# A helical minibinder and its interface with a DUF1569 protein

We begin with an 87-residue minibinder, three helices set against a DUF1569 domain-containing protein from Planctomycetota.

The target sequence: MVTRRALTFDTLGAAARDAEHLLAAGYDRAGSWDLAQCLDHLAAWLTYPVSGFPRMPLLLRPLFALVRATLGRGMLNKYLREGMPAGKPTMPQSVGQPGGDPAAALGRFKAAAERFEAHAGDYLPSPLFGPLTRDEALKVQLAHAAHHLSFLVPKR

The starting binder: HELSDEEVDELADLIGREYAKALRKFFSNEDDEEDRRYFDEFYEVVKELLRGLAALKKNPTKETAARALYYLEKLGEMLLGMFGSGN

Predicted structure:
């Protein structure tokens, strides 16, 4: 069993280069997802602030609104400092198919990152954190990429 | 129309069950024991948050506020893991 990496990215380009290295060298998994799943999941979350988040079940919306209104800023800071807990379920719409082509998924990730960075105006508010500045939104995406790619350990 | 402690408990239990069902319906893998434990925990956290908020409303003290806040923070952590920004 391999040990999860400690990663920090300053740019989405650095995250893409890490994924390129994983693709070229091969990797071992410390978690459940393959590289294609990680990249498609990251691409989905890069796309949501630009094009729209998945529709949340109507019943759950007041619960998210309560957490957002009370804890949103504190959770943002905790997430950026400590990262996301491992092994939690995530929305199935945002996870790539297992065994997908990681080169194709890398292309989708790069395209999503380009669209995210090129987006004019405000990003759509995060369901949990509310509105984010562009700097905050980028930092969340970088922390998210570091979180998921950290489970993939290059063979070299 | 003020609810009794028993009525609050019954309502919190019902709402907690409905929220857990809505969340489970959103995920397809119901047979994983870890997923079942997660949804059972989610039910408990929502139920206890609602009971804590009712207690805080009825008797605002440092103790009732701390209890409500504890479960609110646990809920936030669970949602972050599942429905976080992922931005």
């Amino acid at each position: 069993m391999v040990t999860r990496r400690a990663l920090t990215f300053d740019t989405l380009g650095a995250a893409a280069r890490d994924a390129e290295h994983l693709l070229a060298a091969g990797y071992d998994r410390a978690g459940s997802w393959d590289l294609a799943q990680c990249l498609d999941h990251l691409a989905a979350w890069l796309t949501y602030p630009v094009s729209g988040f998945p529709r949340m079940p109507l019943l759950l919306r007041p619960l998210f609104a309560l957490v957002r209104a009370t804890l949103g800023r504190g959770m943002l800071n905790k997430y950026l400092r400590e990262g996301m807990p491992a092994g939690k379920p995530t929305m199935p719409q945002s996870v790539g198919q297992p065994g997908g082509d990681p080169a194709a998924a890398l292309g989708r990730f790069k395209a999503a990152a380009e669209r995210f960075e090129a987006h004019a105006g405000d990003y759509l508010p995060s369901p949990l954190f509310g509105p984010l500045t562009r700097d905050e939104a980028l930092k969340v995406q970088l922390a998210h990429a570091a979180h998921h790619l950290s489970f993939l350990v290059p063979k070299r | 129309h003020e609810l009794s402690d028993e009525e609050v408990d019954e309502l919190a239990d019902l709402i907690g069950r409905e929220y857990a069902k809505a969340l489970r319906k959103f995920f397809s893998n119901e047979d994983d024991e870890e997923d079942r434990r997660y949804f059972d925990e989610f039910y408990e956290v929502v139920k206890e948050l609602l009971r804590g908020l009712a207690a805080l409303k009825k008797n605002p003290t440092k103790e009732t506020a701390a209890r409500a806040l504890y479960y609110l923070e646990k809920l936030g952590e669970m949602l972050l893991g599942m429905f976080g920004s992922g931005n």

Every structure and binding effect here is computed rather than measured, and the predictions may be mistaken.

The starting interface is mostly hydrophobic. On binder helix 1, Y19 and A22 lie against a patch formed by target L59, L60 and L63, while binder F26 and F27 reach the target loops around P57 and M91. Helix 2 contributes Y38 and F42. Helix 3 lays a row of leucines and F83 across a surface that includes target F64, V67, L71, L128 and F129.

We make each mutant from the best design so far, the incumbent, and compare the two.

## The end of helix 3 and the tail

Our first edit is G84→Y, and computed binding goes up. The glycine, near the end of helix 3, has no lasting contact with the target. The tyrosine settles among target W45, M84, F129, V140 and H144, and its backbone hydrogen-bonds to target H148. Nearby, the backbone of binder G86 gains hydrogen bonds to target T90 and H148. The likely explanation is that a large ring fills an aromatic, largely nonpolar pocket that glycine leaves empty. This mutant becomes the incumbent.

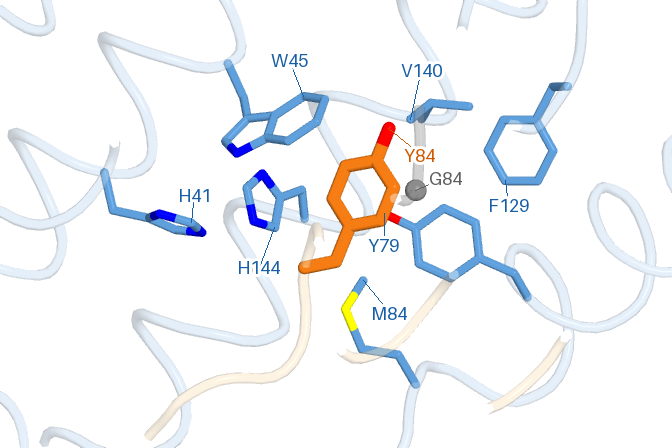
G84→Y with the old binder laid onto the new pose, showing the old residue in gray, the new side chain in orange and target residues, including W45, F129 and H144, in blue. Each close-up shows one of several predicted models, with close polar atoms joined by dashes; only those that persist from model to model count as bonds in the text.

Next comes N87→Q, at the binder's C-terminus, and computed binding stays about level. Both amides hydrogen-bond to the backbone of target S32 and W33 and rest against target W33 and F151. The longer glutamine adds hydrogen bonds to target H148 and, through its backbone, target G87, while the bonding to target T90 shifts to other binder residues. Extra hydrogen bonds need not pay, perhaps because they replace bonds to water. The incumbent stands.

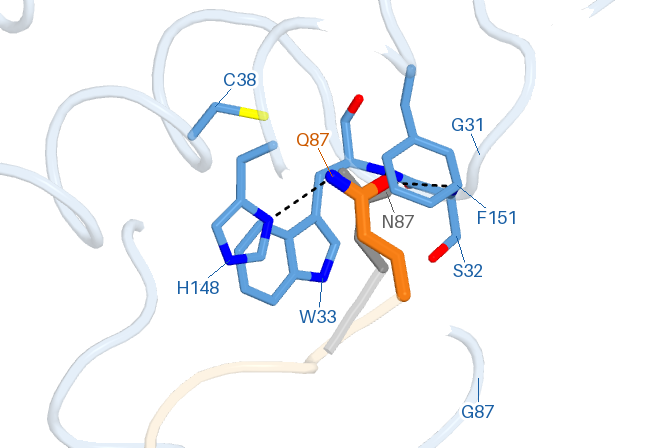
N87→Q beside target S32, W33, G87, H148 and F151.

With M82→H, on helix 3, computed binding goes down. The methionine shares a backbone hydrogen bond with target M91, whereas the histidine's backbone bonds to target T90. Binder G86 loses its own bond to T90, and binder L79 loses touch with target L128, although some contacts appear elsewhere. A stiffer, more polar side chain may disturb the way this helix meets the target loop. We keep M82.

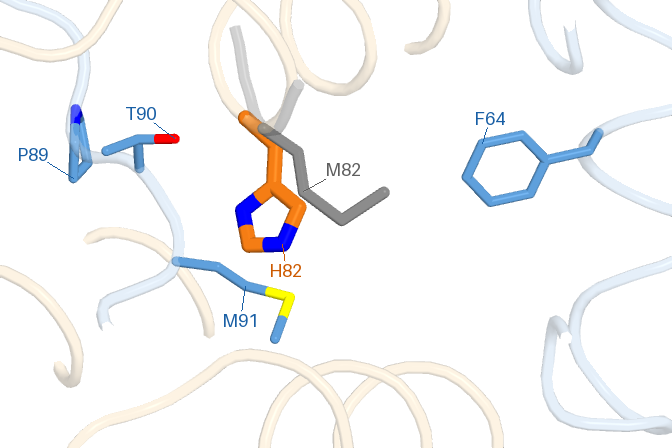
M82→H with target F64, P89, T90 and M91.

One position along, F83→L sends computed binding up. The phenylalanine sits among target W45, M56, F64, M91, P127 and L128. Leucine holds on to W45, M56 and F64, along with the backbone hydrogen bond to W45, and gives up the rest. Meanwhile binder F27 gains contact with target P92, and binder F42 with target L60. Plausibly the smaller hydrophobic side chain lets the other helices seat better. L83 is carried forward.

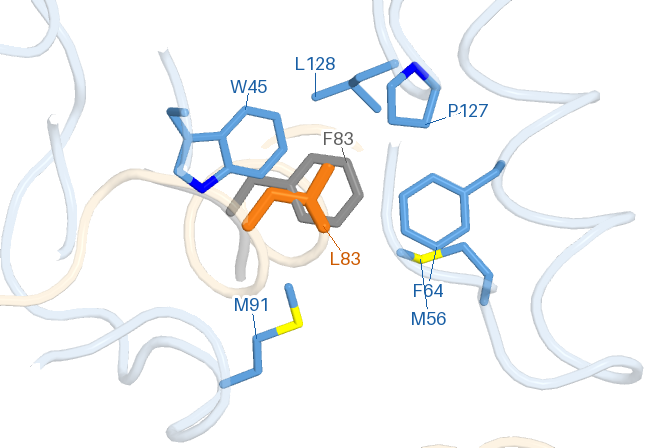
F83→L among target W45, M56, F64, M91, P127 and L128.

## Helix 1 at the leucine patch, and the tail again

On helix 1 we try L23→A, and computed binding goes up. The leucine only grazes target L60, yet the alanine rests against it. On helix 2, binder Y38 and F39 pick up target K88 and P89 respectively, although binder Y19 and F26 lose hydrogen bonds to the target. Removing bulk may let the binder settle closer to the target's leucines. A23 joins the incumbent.

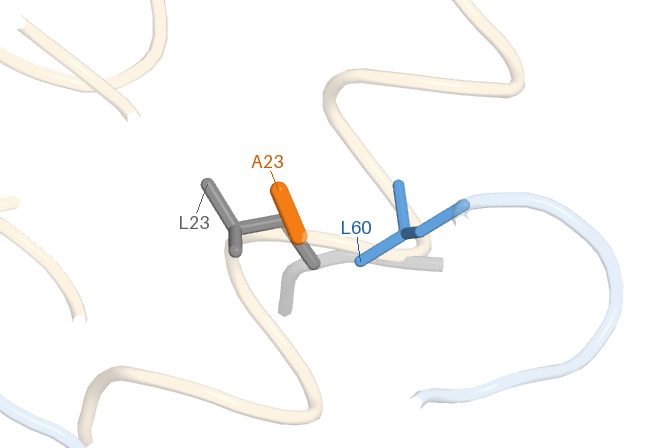
L23→A next to target L60.

Now two edits arrive together, Y19→S/N87→Q, and for the pair computed binding goes up. Binder Y19 leans on target L59 and L63, while serine only skims that patch; binder F42 and V46 now meet target L60 and L63 respectively. At the tail, glutamine keeps the contact with target F151, lies against target W33 and hydrogen-bonds to target H148, giving up the asparagine's backbone bonds to target S32 and W33.

It is tempting to credit the serine, since N87→Q alone makes little difference. But that comparison uses an earlier incumbent, and Y19→S is never tried alone, so we cannot divide the gain. Both edits go forward.

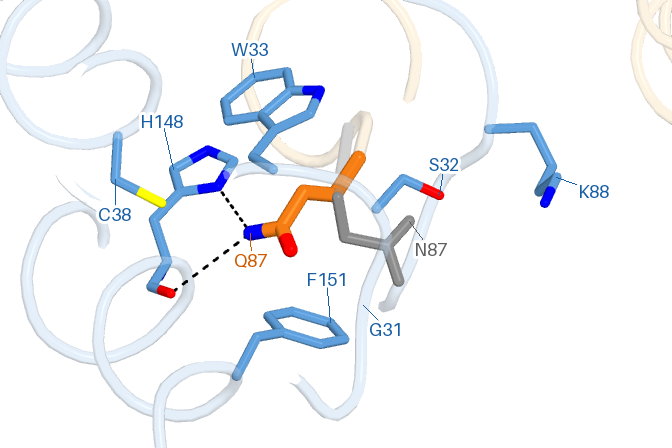
The N87→Q edit of the double mutant, with target S32, W33, H148 and F151.

## Around the target's K88 loop

Y38→F, on helix 2, leaves computed binding essentially unchanged. Either ring lies against target P89, and phenylalanine also reaches target K88. Aromatic rings pair well with proline, and the hydroxyl seems dispensable here. Y38 stays.

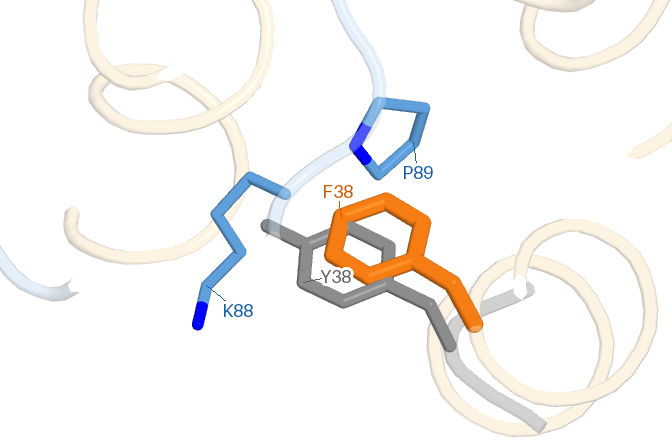
Y38→F alongside target K88 and P89.

Back on helix 3, we make G81→I, and computed binding goes up. Glycine makes only glancing contact with target P89. Isoleucine reaches target P85 and G87, a stretch of loop whose proline ring and bare backbone offer a surface that a branched hydrophobic side chain can cover. A salt bridge also appears between binder E30 and target K88, while binder S85 loses some backbone hydrogen bonds. The added nonpolar contact is the probable source of the gain, and I81 enters the incumbent.

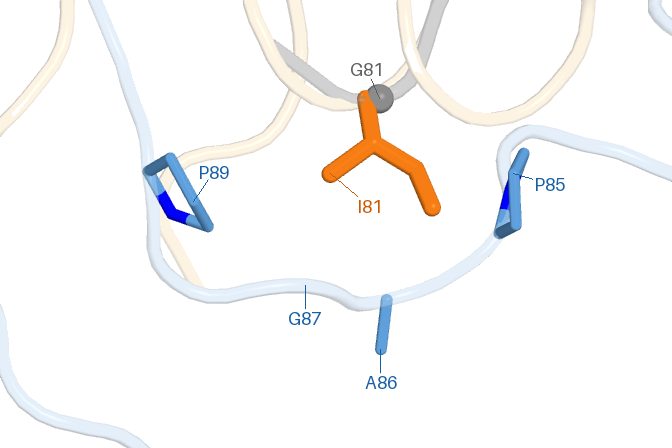
G81→I by target P85, A86, G87 and P89.

In the loop after helix 1, E30→S has no real effect on computed binding. The salt bridge to target K88 becomes a hydrogen bond from serine, and binder D35 forms a salt bridge with that lysine. With other acidic residues close by, the lysine apparently has a choice of partners. We stay with E30.

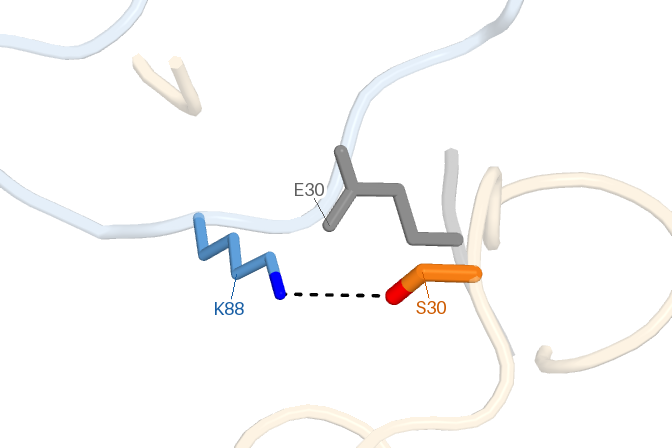
E30→S and target K88.

## Along helix 3

For G76→M, computed binding holds steady. The glycine is only in marginal contact with the target, whereas methionine spreads over target V67, L71, M75, L128 and F129. Binder L80, however, loses its contact with target F129, so methionine may partly be taking over surface that is already covered. Replacing a glycine with something larger does not always help, and G76 remains.

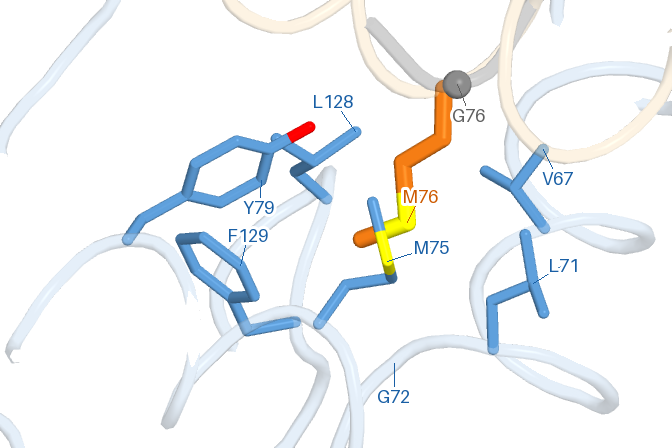
G76→M among target V67, L71, M75, L128 and F129.

At the tip of the helix, S85→G gives about the same computed binding. Serine hydrogen-bonds to the backbone of target P85 and, through its own backbone, to target H148. Glycine bonds to target G87 and H147 instead, and the neighboring binder residues exchange backbone partners too. This looks like one hydrogen-bond network traded for a comparable one. The incumbent keeps S85.

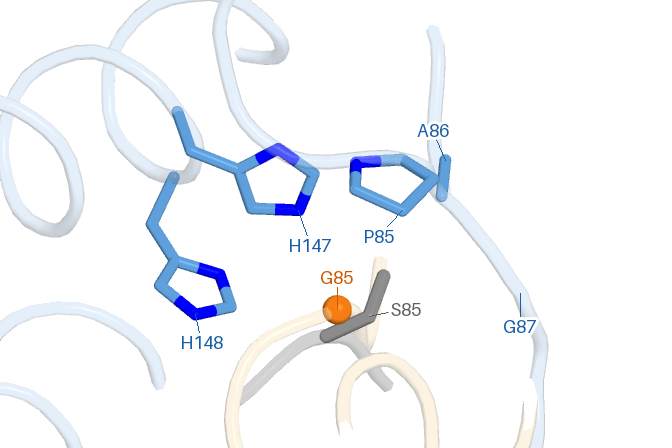
S85→G with target P85, A86, G87, H147 and H148.

## The rim of the interface

R36→E reverses a charge on helix 2, and computed binding hardly moves. Neither side chain makes a persistent contact with the target, which probably explains why either charge is tolerated. R36 is retained.

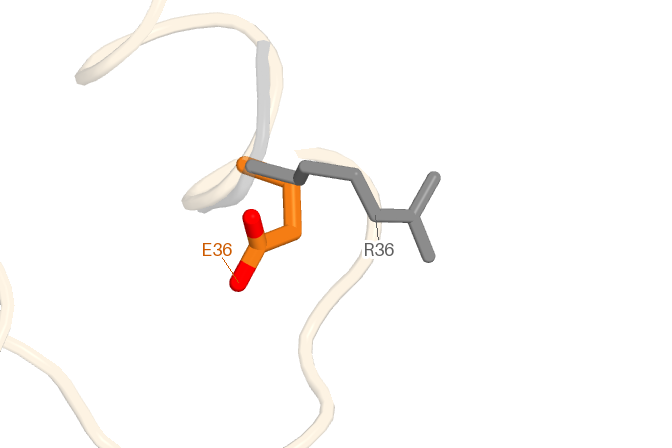
R36→E, with no target residue near enough to be drawn.

When we make E18→L on helix 1, computed binding is much as before. Glutamate and leucine alike merely brush target L59. A leucine would suit that neighbor chemically, but this position seems too peripheral to bury it. We leave E18 in place.

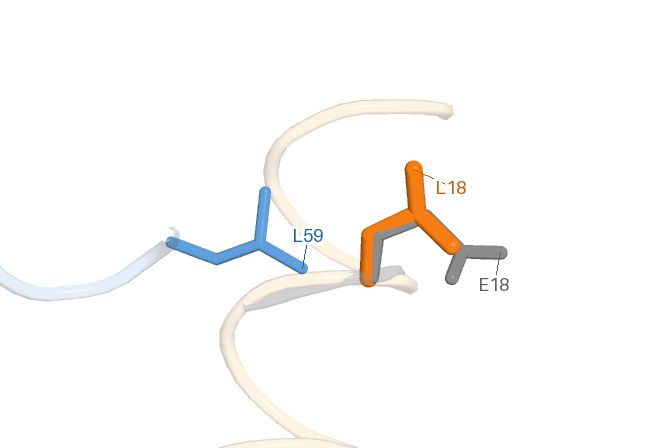
E18→L near target L59.

The edit E73→D, on helix 3, keeps computed binding roughly where it is. Glutamate lies against target L71, presumably through the nonpolar part of its side chain, and the shorter aspartate scarcely reaches it. That contact appears to contribute little. The incumbent continues with E73.

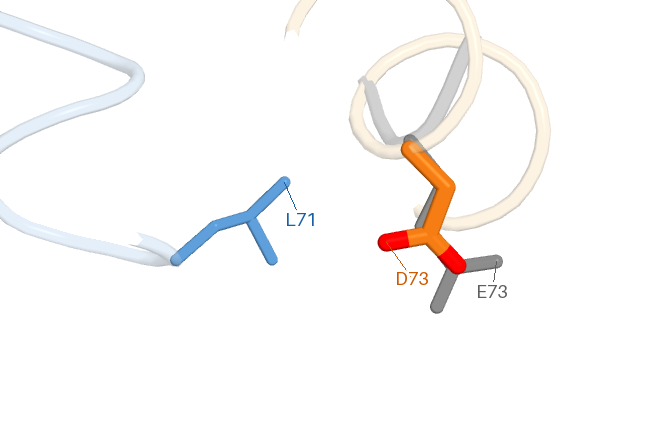
E73→D beside target L71.

With N29→I, in the loop between helices 1 and 2, computed binding shows no clear change. Asparagine lightly touches target K88, T90 and P92, and isoleucine makes fuller contact with T90 and P92. The contacts do not explain why this brings no gain. N29 stays.

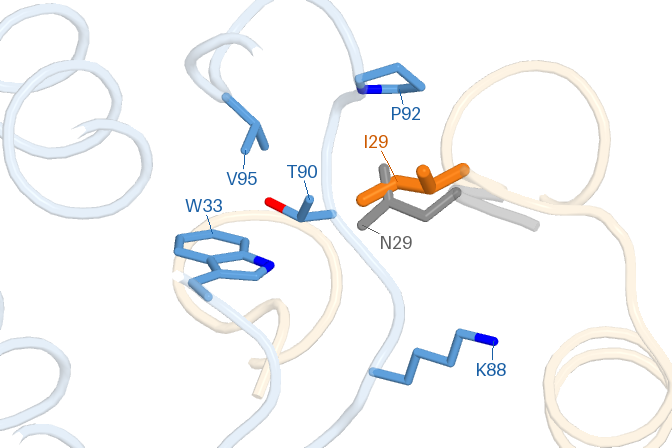
N29→I with target W33, K88, T90, P92 and V95.

## The whole interface

The best design of the series carries Y19→S/L23→A/G81→I/F83→L/G84→Y/N87→Q. Relative to the start, its computed binding goes up by a large margin, and its interface is predicted with confidence.

Its sequence: HELSDEEVDELADLIGRESAKAARKFFSNEDDEEDRRYFDEFYEVVKELLRGLAALKKNPTKETAARALYYLEKLGEMLLIMLYSGQ

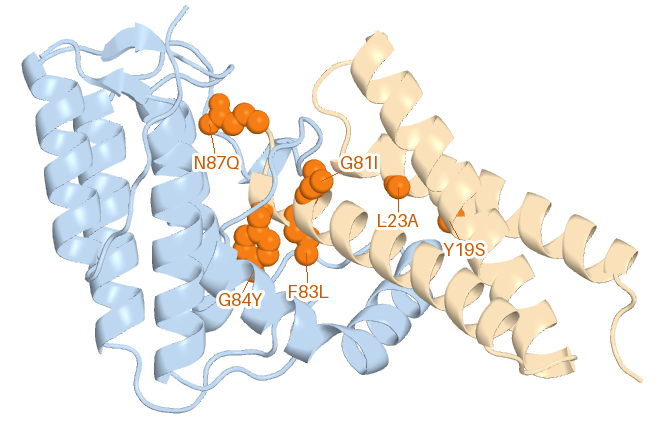
The whole final complex, with the target in pale blue, the binder in pale orange and the side chains that differ from the start as orange spheres.

So what does this target want from a binder? The predictions favor a hydrophobic face on helix 3, where binder L72, L75, L79 and L80 cover the target surface around V67, L71 and L128. Toward the end of that helix, they favor a branched hydrophobic residue at 81 against target P85 and G87, leucine over phenylalanine at 83, and a tyrosine at 84 in the pocket lined by target W45, F129 and H144. The tail adds hydrogen bonds, and an amide at binder position 87 sits well beside target W33.

On helix 1, the predictions favor a small residue at 23, facing target L60, and serine at 19 when it comes with glutamine at 87. Binder F26, F27, Y38, F39 and F42 provide aromatic contacts with the target's leucine patch and loops, while acidic loop residues pair with target K88.

The edit to avoid is histidine in place of binder M82, which lowers computed binding. Edits at the rim are tolerated but bring no predicted gain, and added contacts alone are a poor guide. What the predictions favor is a side chain sized to the space the target offers.